Engineer: An arginine on a strand, right after a run of hydrophobic residues, marks this site on the 10.5 kDa subunit of NADH-ubiquinone oxidoreductase from Neurospora crassa. The target sequence is: MSGRFAFNKGLKEVRFLFCQTGEHSAATRSFLLRNYPAMKKDNPATPILIRDASGTLPKVYARFEFGKEKSQSLEGLSDQQIEETVSSLVKNNS

The starting minibinder, 81 residues long, is: LRYYTLRQMRWFLKILGPEALIEEVIFDMMIYRKLDPDDEEYRKKMLKKFRKMSDKELIKTLKKMRKYYRKKYGDEDDEDQ

In silico complex, binder last:
């Protein structure tokens, strides 16, 4: 268990995009494998949507109340960098 | 849901477990039915329903749902003709 994720209360959904087979998405797949259970356990009411699409570069989206949406590319990031990026994205409501 | 092959569904189950697949399915159902995607009561109710299913039951159910939505909404996925 790599850590605890407490999503911002205004966060309505988190969506991950990645490619099932692409090397550019390998770190993202690894991150999700290790951290999805903890993220869901800590935030059972918030949908965590995972979209696997061929040729898709890895990216994470956070949709907040009032129509606000933030996203970050995960391409080229290490597992730890992805964890930091996702944590920052889901905790920082504007 | 309409775009997922059986291979992709099984991959989801093996790698992330049934919860991730169930949430994706519920979200798609809400969109297809033009429901508010932020309706937490509906989502919680459907999640409870799908959580009772074994992996085999889940795949079987999703295959039926995919066929239903392909027929109803028209779609580019020509899996079995």
């Amino acid at each position: 268990m790599s850590g605890r994720f407490a999503f911002n209360k205004g966060l309505k959904e988190v969506r991950f995009l990645f490619c099932q087979t692409g090397e550019h998405s390998a770190a993202t797949r690894s991150f999700l494998l290790r951290n999805y259970p903890a993220m869901k356990k800590d935030n059972p009411a918030t949908p965590i949507l995972i979209r696997d699409a061929s040729g898709t570069l890895p990216k994470v989206y956070a949709r907040f109340e009032f129509g606000k949406e933030k996203s970050q590319s995960l391409e080229g990031l290490s597992d730890q960098q992805i964890e930091e990026t996702v944590s920052s994205l889901v905790k920082n409501n504007s | 849901l309409r775009y997922y092959t059986l291979r992709q569904m099984r991959w989801f189950l093996k790698i992330l477990g049934p919860e991730a697949l169930i949430e994706e399915v519920i979200f798609d159902m809400m969109i297809y039915r033009k429901l508010d995607p932020d309706d937490e009561e509906y989502r919680k109710k459907m999640l409870k329903k799908f959580r009772k299913m074994s992996d085999k039951e889940l795949i079987k159910t999703l295959k039926k749902m995919r066929k239903y939505y392909r027929k109803k909404y028209g779609d580019e996925d020509d899996e079995d003709q």

Analyst: Every structure and outcome here is computed, and none is confirmed by experiment. Each step replaces binder residues in the incumbent, the best design so far, and is judged against it.

Engineer: Does glutamate in place of Gln8, with lysine in place of Ile31, weaken binding?

Analyst: No, predicted binding looks unaffected, so the incumbent stays. Gln8 only grazes target Gln20 and Asp52, and glutamate brings a like charge near Asp52. Position 31 makes no lasting contact either way.

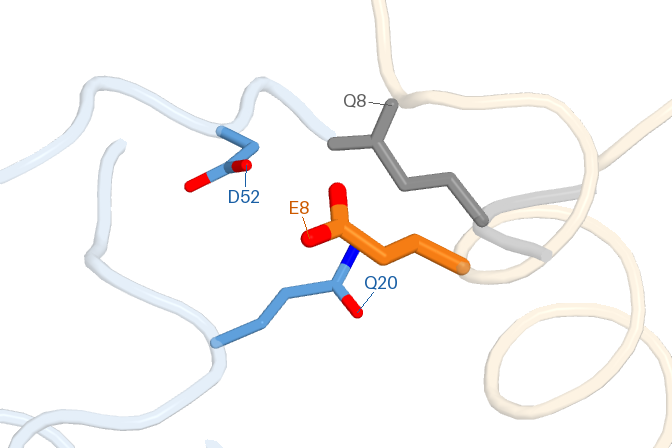
Glutamate (orange) in place of Gln8 (gray), with target Gln20 and Asp52 (blue). The close-ups each come from a single predicted structure, whose polar contacts are dashed; the description keeps to bonds found in a majority of the models.

Engineer: Do aspartate in place of Tyr4, tryptophan in place of Phe12 and isoleucine in place of Glu23 sacrifice binding strength?

Analyst: Yes, predicted strength falls sharply, and no reliable pose emerges. Isoleucine cannot reproduce Glu23's salt bridge to target Lys40 or its hydrogen bond to the Ile48 backbone, though any of the replacements could be responsible.

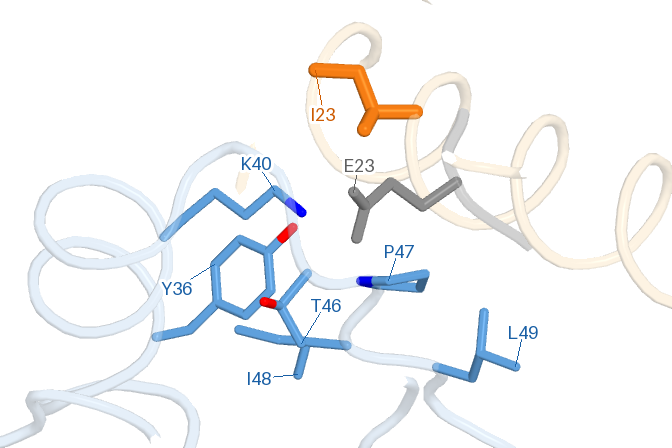
Isoleucine in place of Glu23, with target Lys40 and Ile48.

Engineer: Imagine glutamate in place of Gln8, methionine in place of Ile15 and asparagine in place of Glu24. How does affinity compare?

Analyst: Predicted affinity is comparable, and nothing is kept. The salt bridge from position 24 to target Arg51 becomes a hydrogen bond, while Glu8 forms a new bridge to that arginine. Met15 takes over the packing on target Leu33.

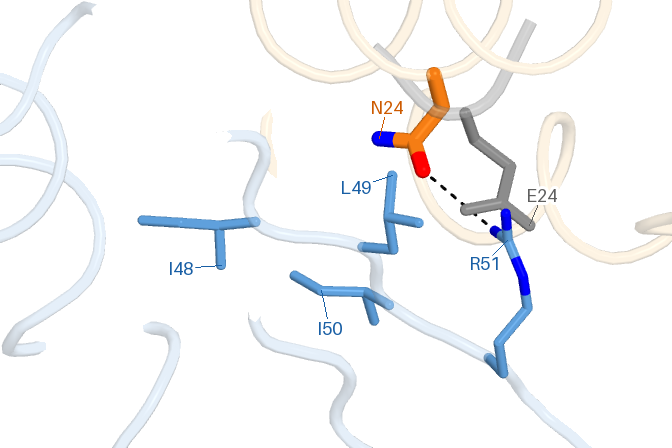
Asparagine in place of Glu24, with target Leu49 and Arg51.

Engineer: Estimate whether asparagine in place of Glu24, with lysine in place of Ile31, improves, impairs or maintains binding.

Analyst: A slight improvement is predicted, and both carry forward. Asn24 trades the salt bridge for hydrogen bonds to target Arg51 and the Ile50 backbone, and rests against Leu49 and Ile50. A short amide plausibly suits this strand, although Lys31, with no steady contact, may contribute.

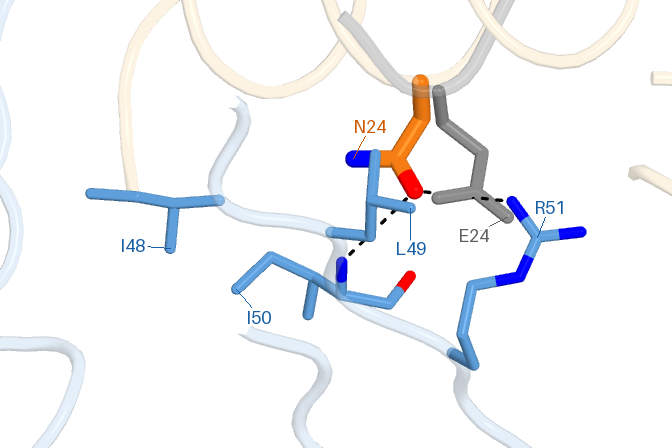
Asparagine in place of Glu24, with target Leu49, Ile50 and Arg51.

Engineer: Is this binder improved by glutamate in place of Gln8 and methionine in place of Ile15?

Analyst: It appears not; the prediction hardly moves, and the incumbent stays. Gln8's hydrogen bond to target Asp52 gives way to neighbouring like charges, while Met15 covers target Leu33 as isoleucine does.

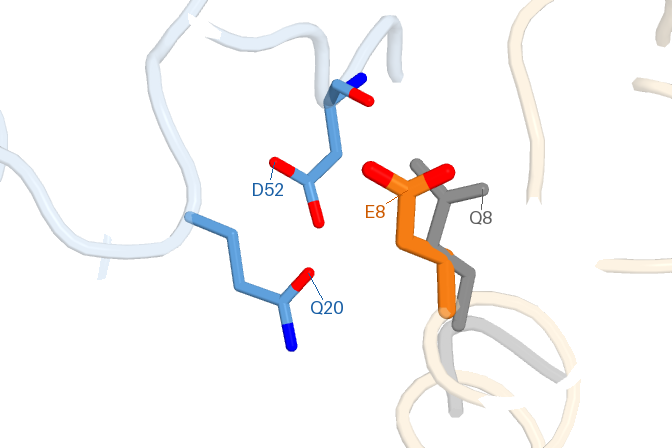
Glutamate in place of Gln8, with target Gln20 and Asp52.

Engineer: Do serine in place of Asn24, glutamate in place of Met46 and glutamate in place of Lys56 disrupt association?

Analyst: No, modelled association is unaffected, and none is kept. Serine loses asparagine's packing but retains the hydrogen bond to the target's Ile50 backbone. Positions 46 and 56 make no steady contact.

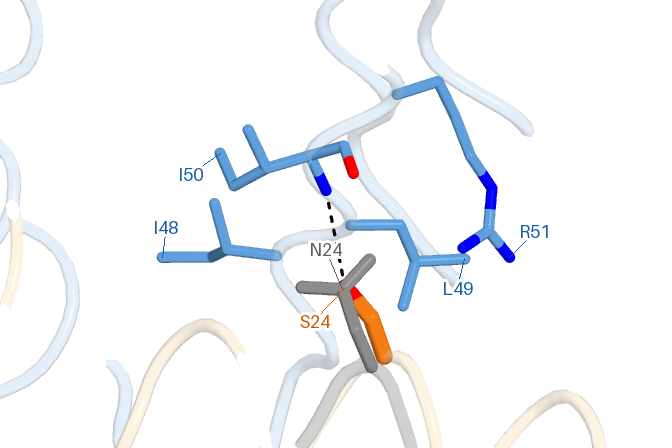
Serine in place of Asn24, with target Leu49 and Ile50.

Engineer: Do glutamate in place of Gln8, methionine in place of Phe12 and methionine in place of Ile15 weaken binding?

Analyst: No, they strengthen predicted binding, and all carry forward. Glu8 now pairs with target Arg51 and hydrogen-bonds to the Asp52 backbone, while Met15 stays on Leu33. Those two replacements alone are neutral, so Met12 makes the difference here. It touches target Ile50 less than phenylalanine does; perhaps removing the ring lets the helix settle.

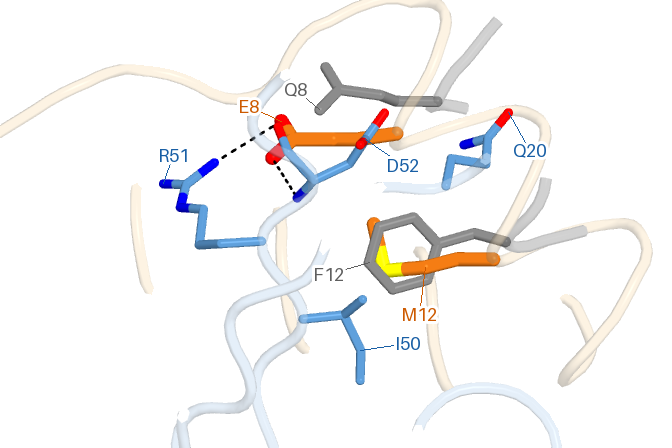
Glutamate in place of Gln8 and methionine in place of Phe12, with target Ile50, Arg51 and Asp52, the old binder overlaid on the new pose.

Engineer: Do glycine in place of Glu8 and glutamate in place of Asn24 sacrifice strength?

Analyst: Yes, predicted strength drops. Glycine gives up Glu8's bonds and may loosen the helix. Glu24 pairs with target Arg51 and still reaches the Ile50 backbone, but lacks the bond Asn24 now makes to the Ile48 backbone.

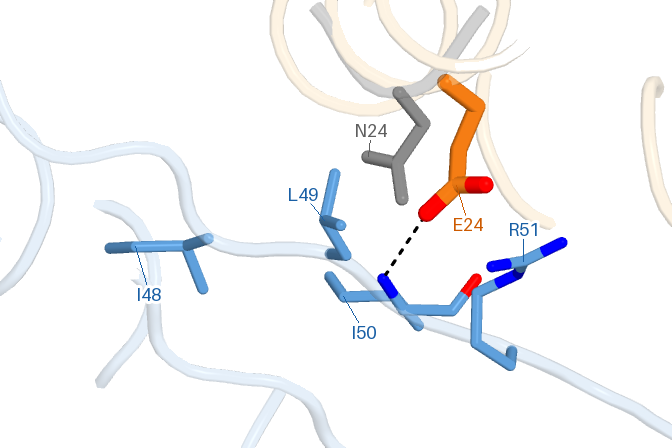
Glutamate in place of Asn24, with target Ile48, Ile50 and Arg51.

Engineer: Imagine aspartate in place of both Glu8 and Met12. How does affinity compare?

Analyst: Computed affinity is roughly unchanged, so the incumbent stays. Asp8 loses the bridge to target Arg51 but hydrogen-bonds to Gln20. Asp12 lies against target Ile50, suggesting that position 12 need not be hydrophobic.

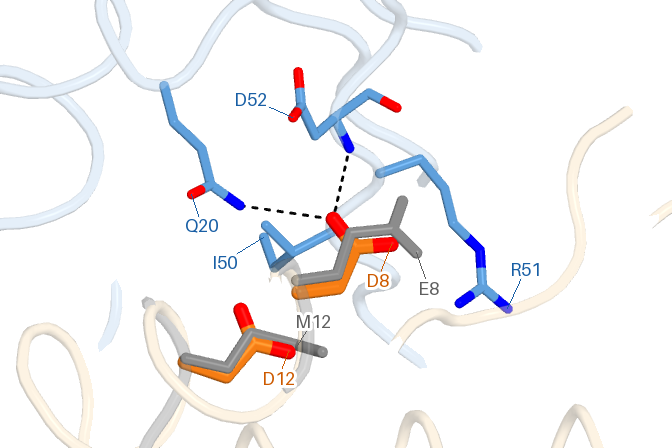
Aspartate in place of Glu8 and Met12, with target Gln20, Ile50 and Asp52.

Engineer: What is your estimate for phenylalanine in place of Tyr3 and valine in place of Phe27?

Analyst: Binding is expected to improve, and both carry forward. Position 3 only brushes target Arg51 either way. Val27 keeps the packing on target Pro47 and Leu49 without reaching Glu13. A compact hydrophobe may fit better there, though neither replacement is tested alone.

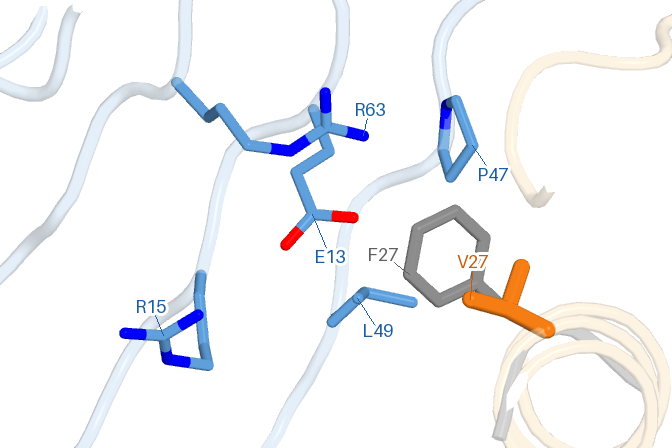
Valine in place of Phe27, with target Glu13, Pro47 and Leu49.

Engineer: Is the binder improved by tyrosine in place of Arg7 and leucine in place of Glu40?

Analyst: Apparently not; predicted binding holds level, and neither is kept. Tyr7 still leans on target Gln20 but loses the salt bridge to Asp52. Leu40 sits on target Ala45, as glutamate does.

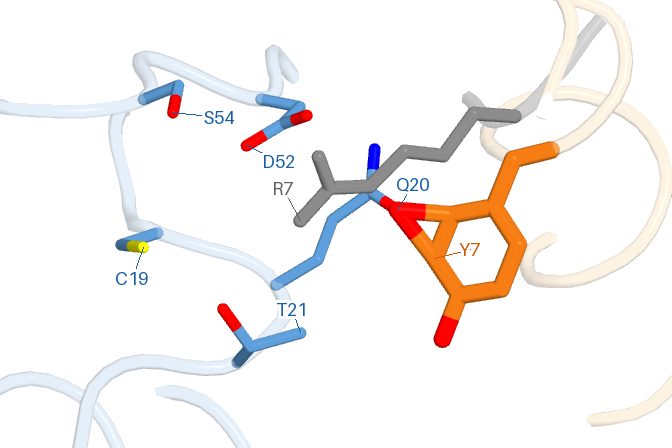
Tyrosine in place of Arg7, with target Gln20 and Asp52.

Engineer: Do phenylalanine in place of Met12 and leucine in place of Val27 disrupt association?

Analyst: Yes, modelled association suffers severely. Their partners do not explain it: position 12 still meets target Ile50, and position 27 target Pro47 and Leu49. Added bulk may shift the binder, as rearranged contacts near its amino terminus suggest.

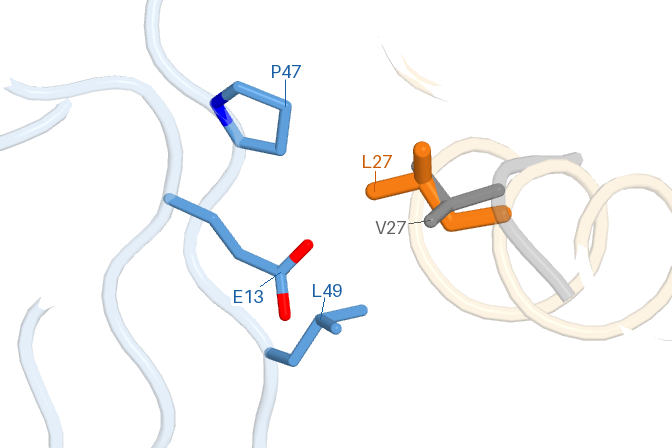
Leucine in place of Val27, with target Pro47 and Leu49.

Engineer: Do glutamate in place of Val27, glutamate in place of Asp28 and tryptophan in place of Asp38 weaken binding?

Analyst: Yes, they are predicted to. Glu27 loses contact with target Leu49, a poor partner for a charge. Salt bridges from position 28 to target Arg51 and from position 38 to target Arg63 also vanish, so the cause is unresolved.

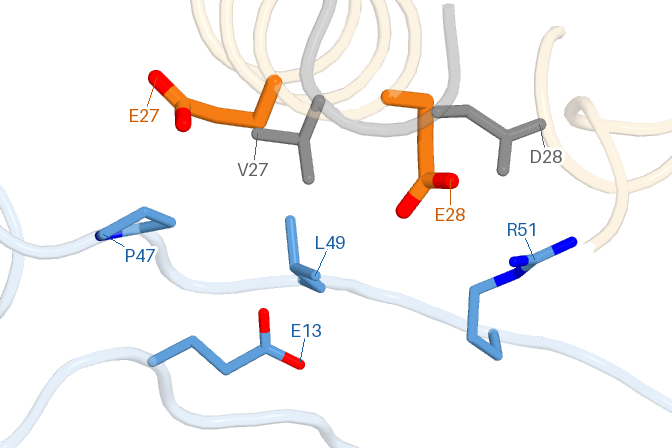
Glutamate in place of Val27 and Asp28, with target Leu49 and Arg51.

Engineer: Do alanine in place of Asp28 and glutamate in place of Asp75 sacrifice strength?

Analyst: No, predicted strength improves, and both carry forward. The contacts offer no reason: Ala28 drops the bridge to target Arg51, and position 75 has no steady partner. Alanine's preference for helices might help.

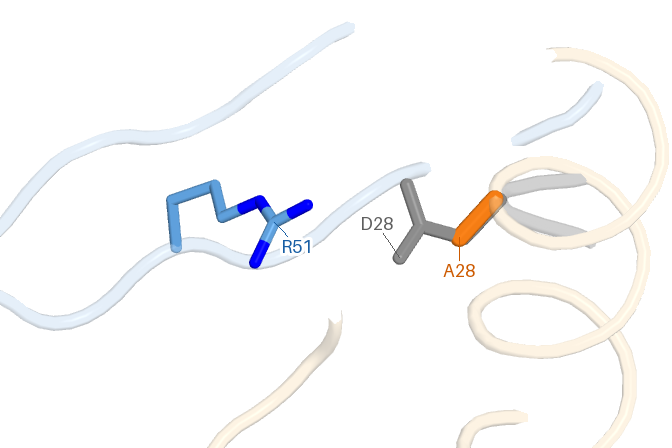
Alanine in place of Asp28, with target Arg51.

Engineer: Imagine histidine in place of Glu8 and lysine in place of Val27. How does affinity compare?

Analyst: Predicted affinity is lower than the incumbent's. His8 finds target Phe18, Gln20 and Ile50 but forfeits the Arg51 bridge. Lys27 keeps its packing and pairs with target Glu13, yet approaches the positive Arg63. Either drawback could outweigh the gains.

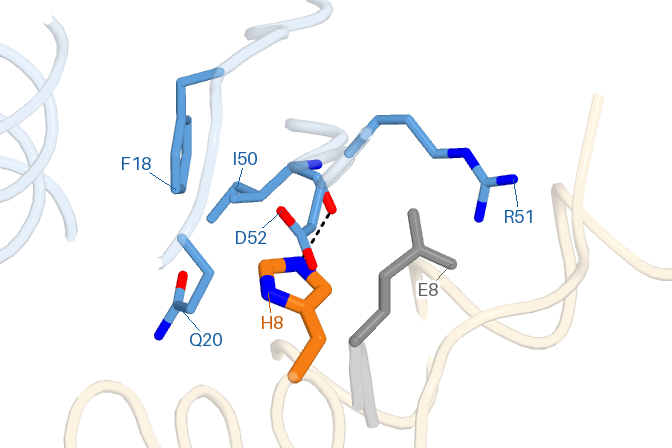
Histidine in place of Glu8, with target Phe18, Gln20, Ile50 and Arg51.

Engineer: Estimate the effect of serine in place of Ala20, glutamate in place of Asn24 and glutamate in place of Arg43.

Analyst: Binding is expected to be greatly impaired, with no dependable pose to inspect. In the incumbent, Ala20 rests on target Tyr36, Asn24 bonds to the strand, and Arg43 bonds to the target's Ala45 backbone and covers Pro47. Disturbing all these together may be too much.

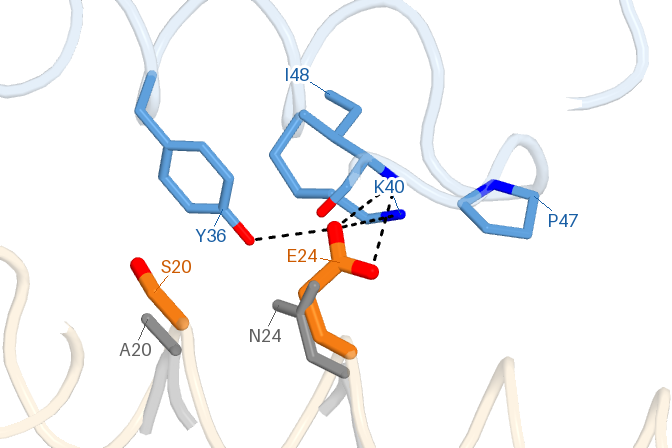
Glutamate in place of Asn24 and serine in place of Ala20, with target Tyr36 and Ile48, the old binder overlaid on the new pose.

Engineer: Is the binder improved by leucine in place of Asn24 and methionine in place of Glu40?

Analyst: It appears not; predicted binding worsens. Leucine lies against target Leu49 and Arg51, but its side chain cannot hydrogen-bond to the Ile48 and Ile50 backbone. That seems the likelier cause, since Met40 stays on target Ala45.

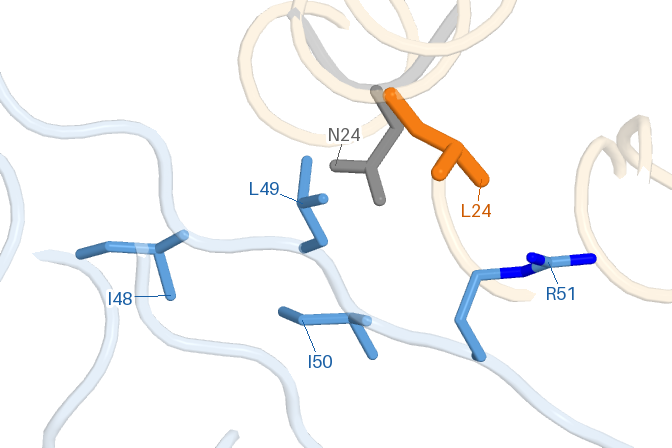
Leucine in place of Asn24, with target Ile48 through Arg51.

Engineer: Do tryptophan in place of Glu19 and valine in place of Asn24 disrupt association?

Analyst: Yes, the predicted loss is large. Valine keeps contact with target Leu49 but loses the same backbone bonds. Trp19 merely skims target Tyr36, where glutamate has no steady contact, and its share is unknown.

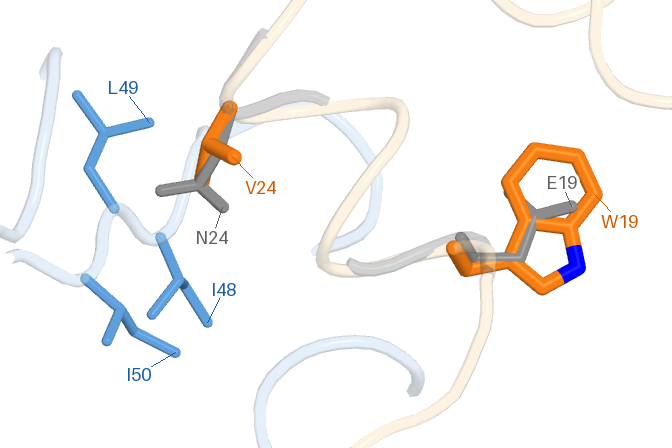
Valine in place of Asn24 and tryptophan in place of Glu19, with target Ile48 through Ile50.

Engineer: Do aspartate in place of Glu23 and serine in place of Asn24 weaken binding?

Analyst: No, predicted binding looks unaffected, and the incumbent stays. Asp23 preserves the bridge to target Lys40 and the bond to the Ile48 backbone, while Ser24 still bonds to the target's Ile50 backbone.

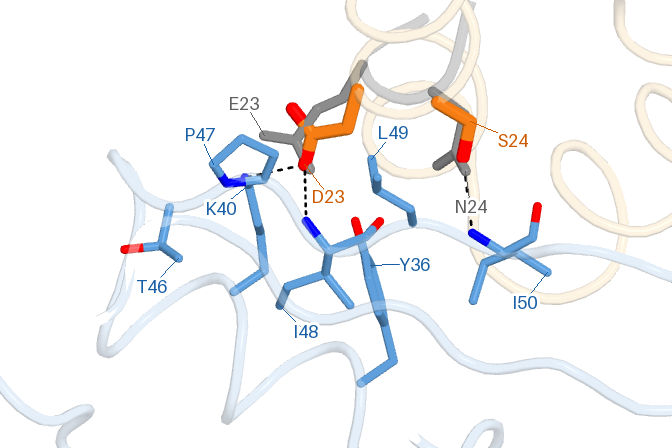
Aspartate in place of Glu23 and serine in place of Asn24, with target Lys40, Ile48 and Ile50.

Engineer: Which design is best overall?

Analyst: The incumbent is predicted to bind far better than the start, with moderate confidence in its interface. It carries Phe3, Glu8, Met12, Met15, Asn24, Val27, Ala28, Lys31 and Glu75, and its sequence is: LRFYTLREMRWMLKMLGPEALIENVIVAMMKYRKLDPDDEEYRKKMLKKFRKMSDKELIKTLKKMRKYYRKKYGEEDDEDQ

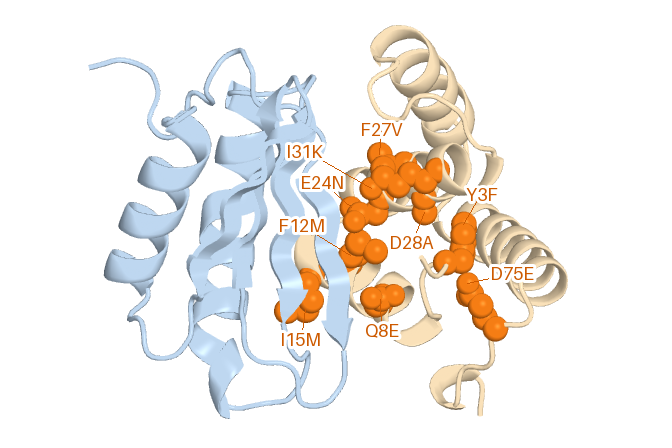
The final complex, with the target pale blue, the binder pale orange and the changed side chains as orange spheres.

Engineer: What does this target want from a binder?

Analyst: The predictions favor a grip on its strand from Ile48 to Asp52. That means an acid at binder position 23, which also reaches target Lys40, and a short polar residue, asparagine or serine, at 24. Glutamate at 8 pairs with target Arg51, though aspartate is tolerated. Binder Trp11, Met15, Leu16 and Ala20 cover the patch around target Phe18, Leu33, Tyr36 and Ile50, while binder Asp38 and Arg43 add polar contacts.

They also favor a non-aromatic residue at 12 and compact valine at 27. Avoid hydrophobes at 23 or 24, charges at 27, and added bulk at 12 and 27 together, bearing in mind that each warning comes from replacements made in combination.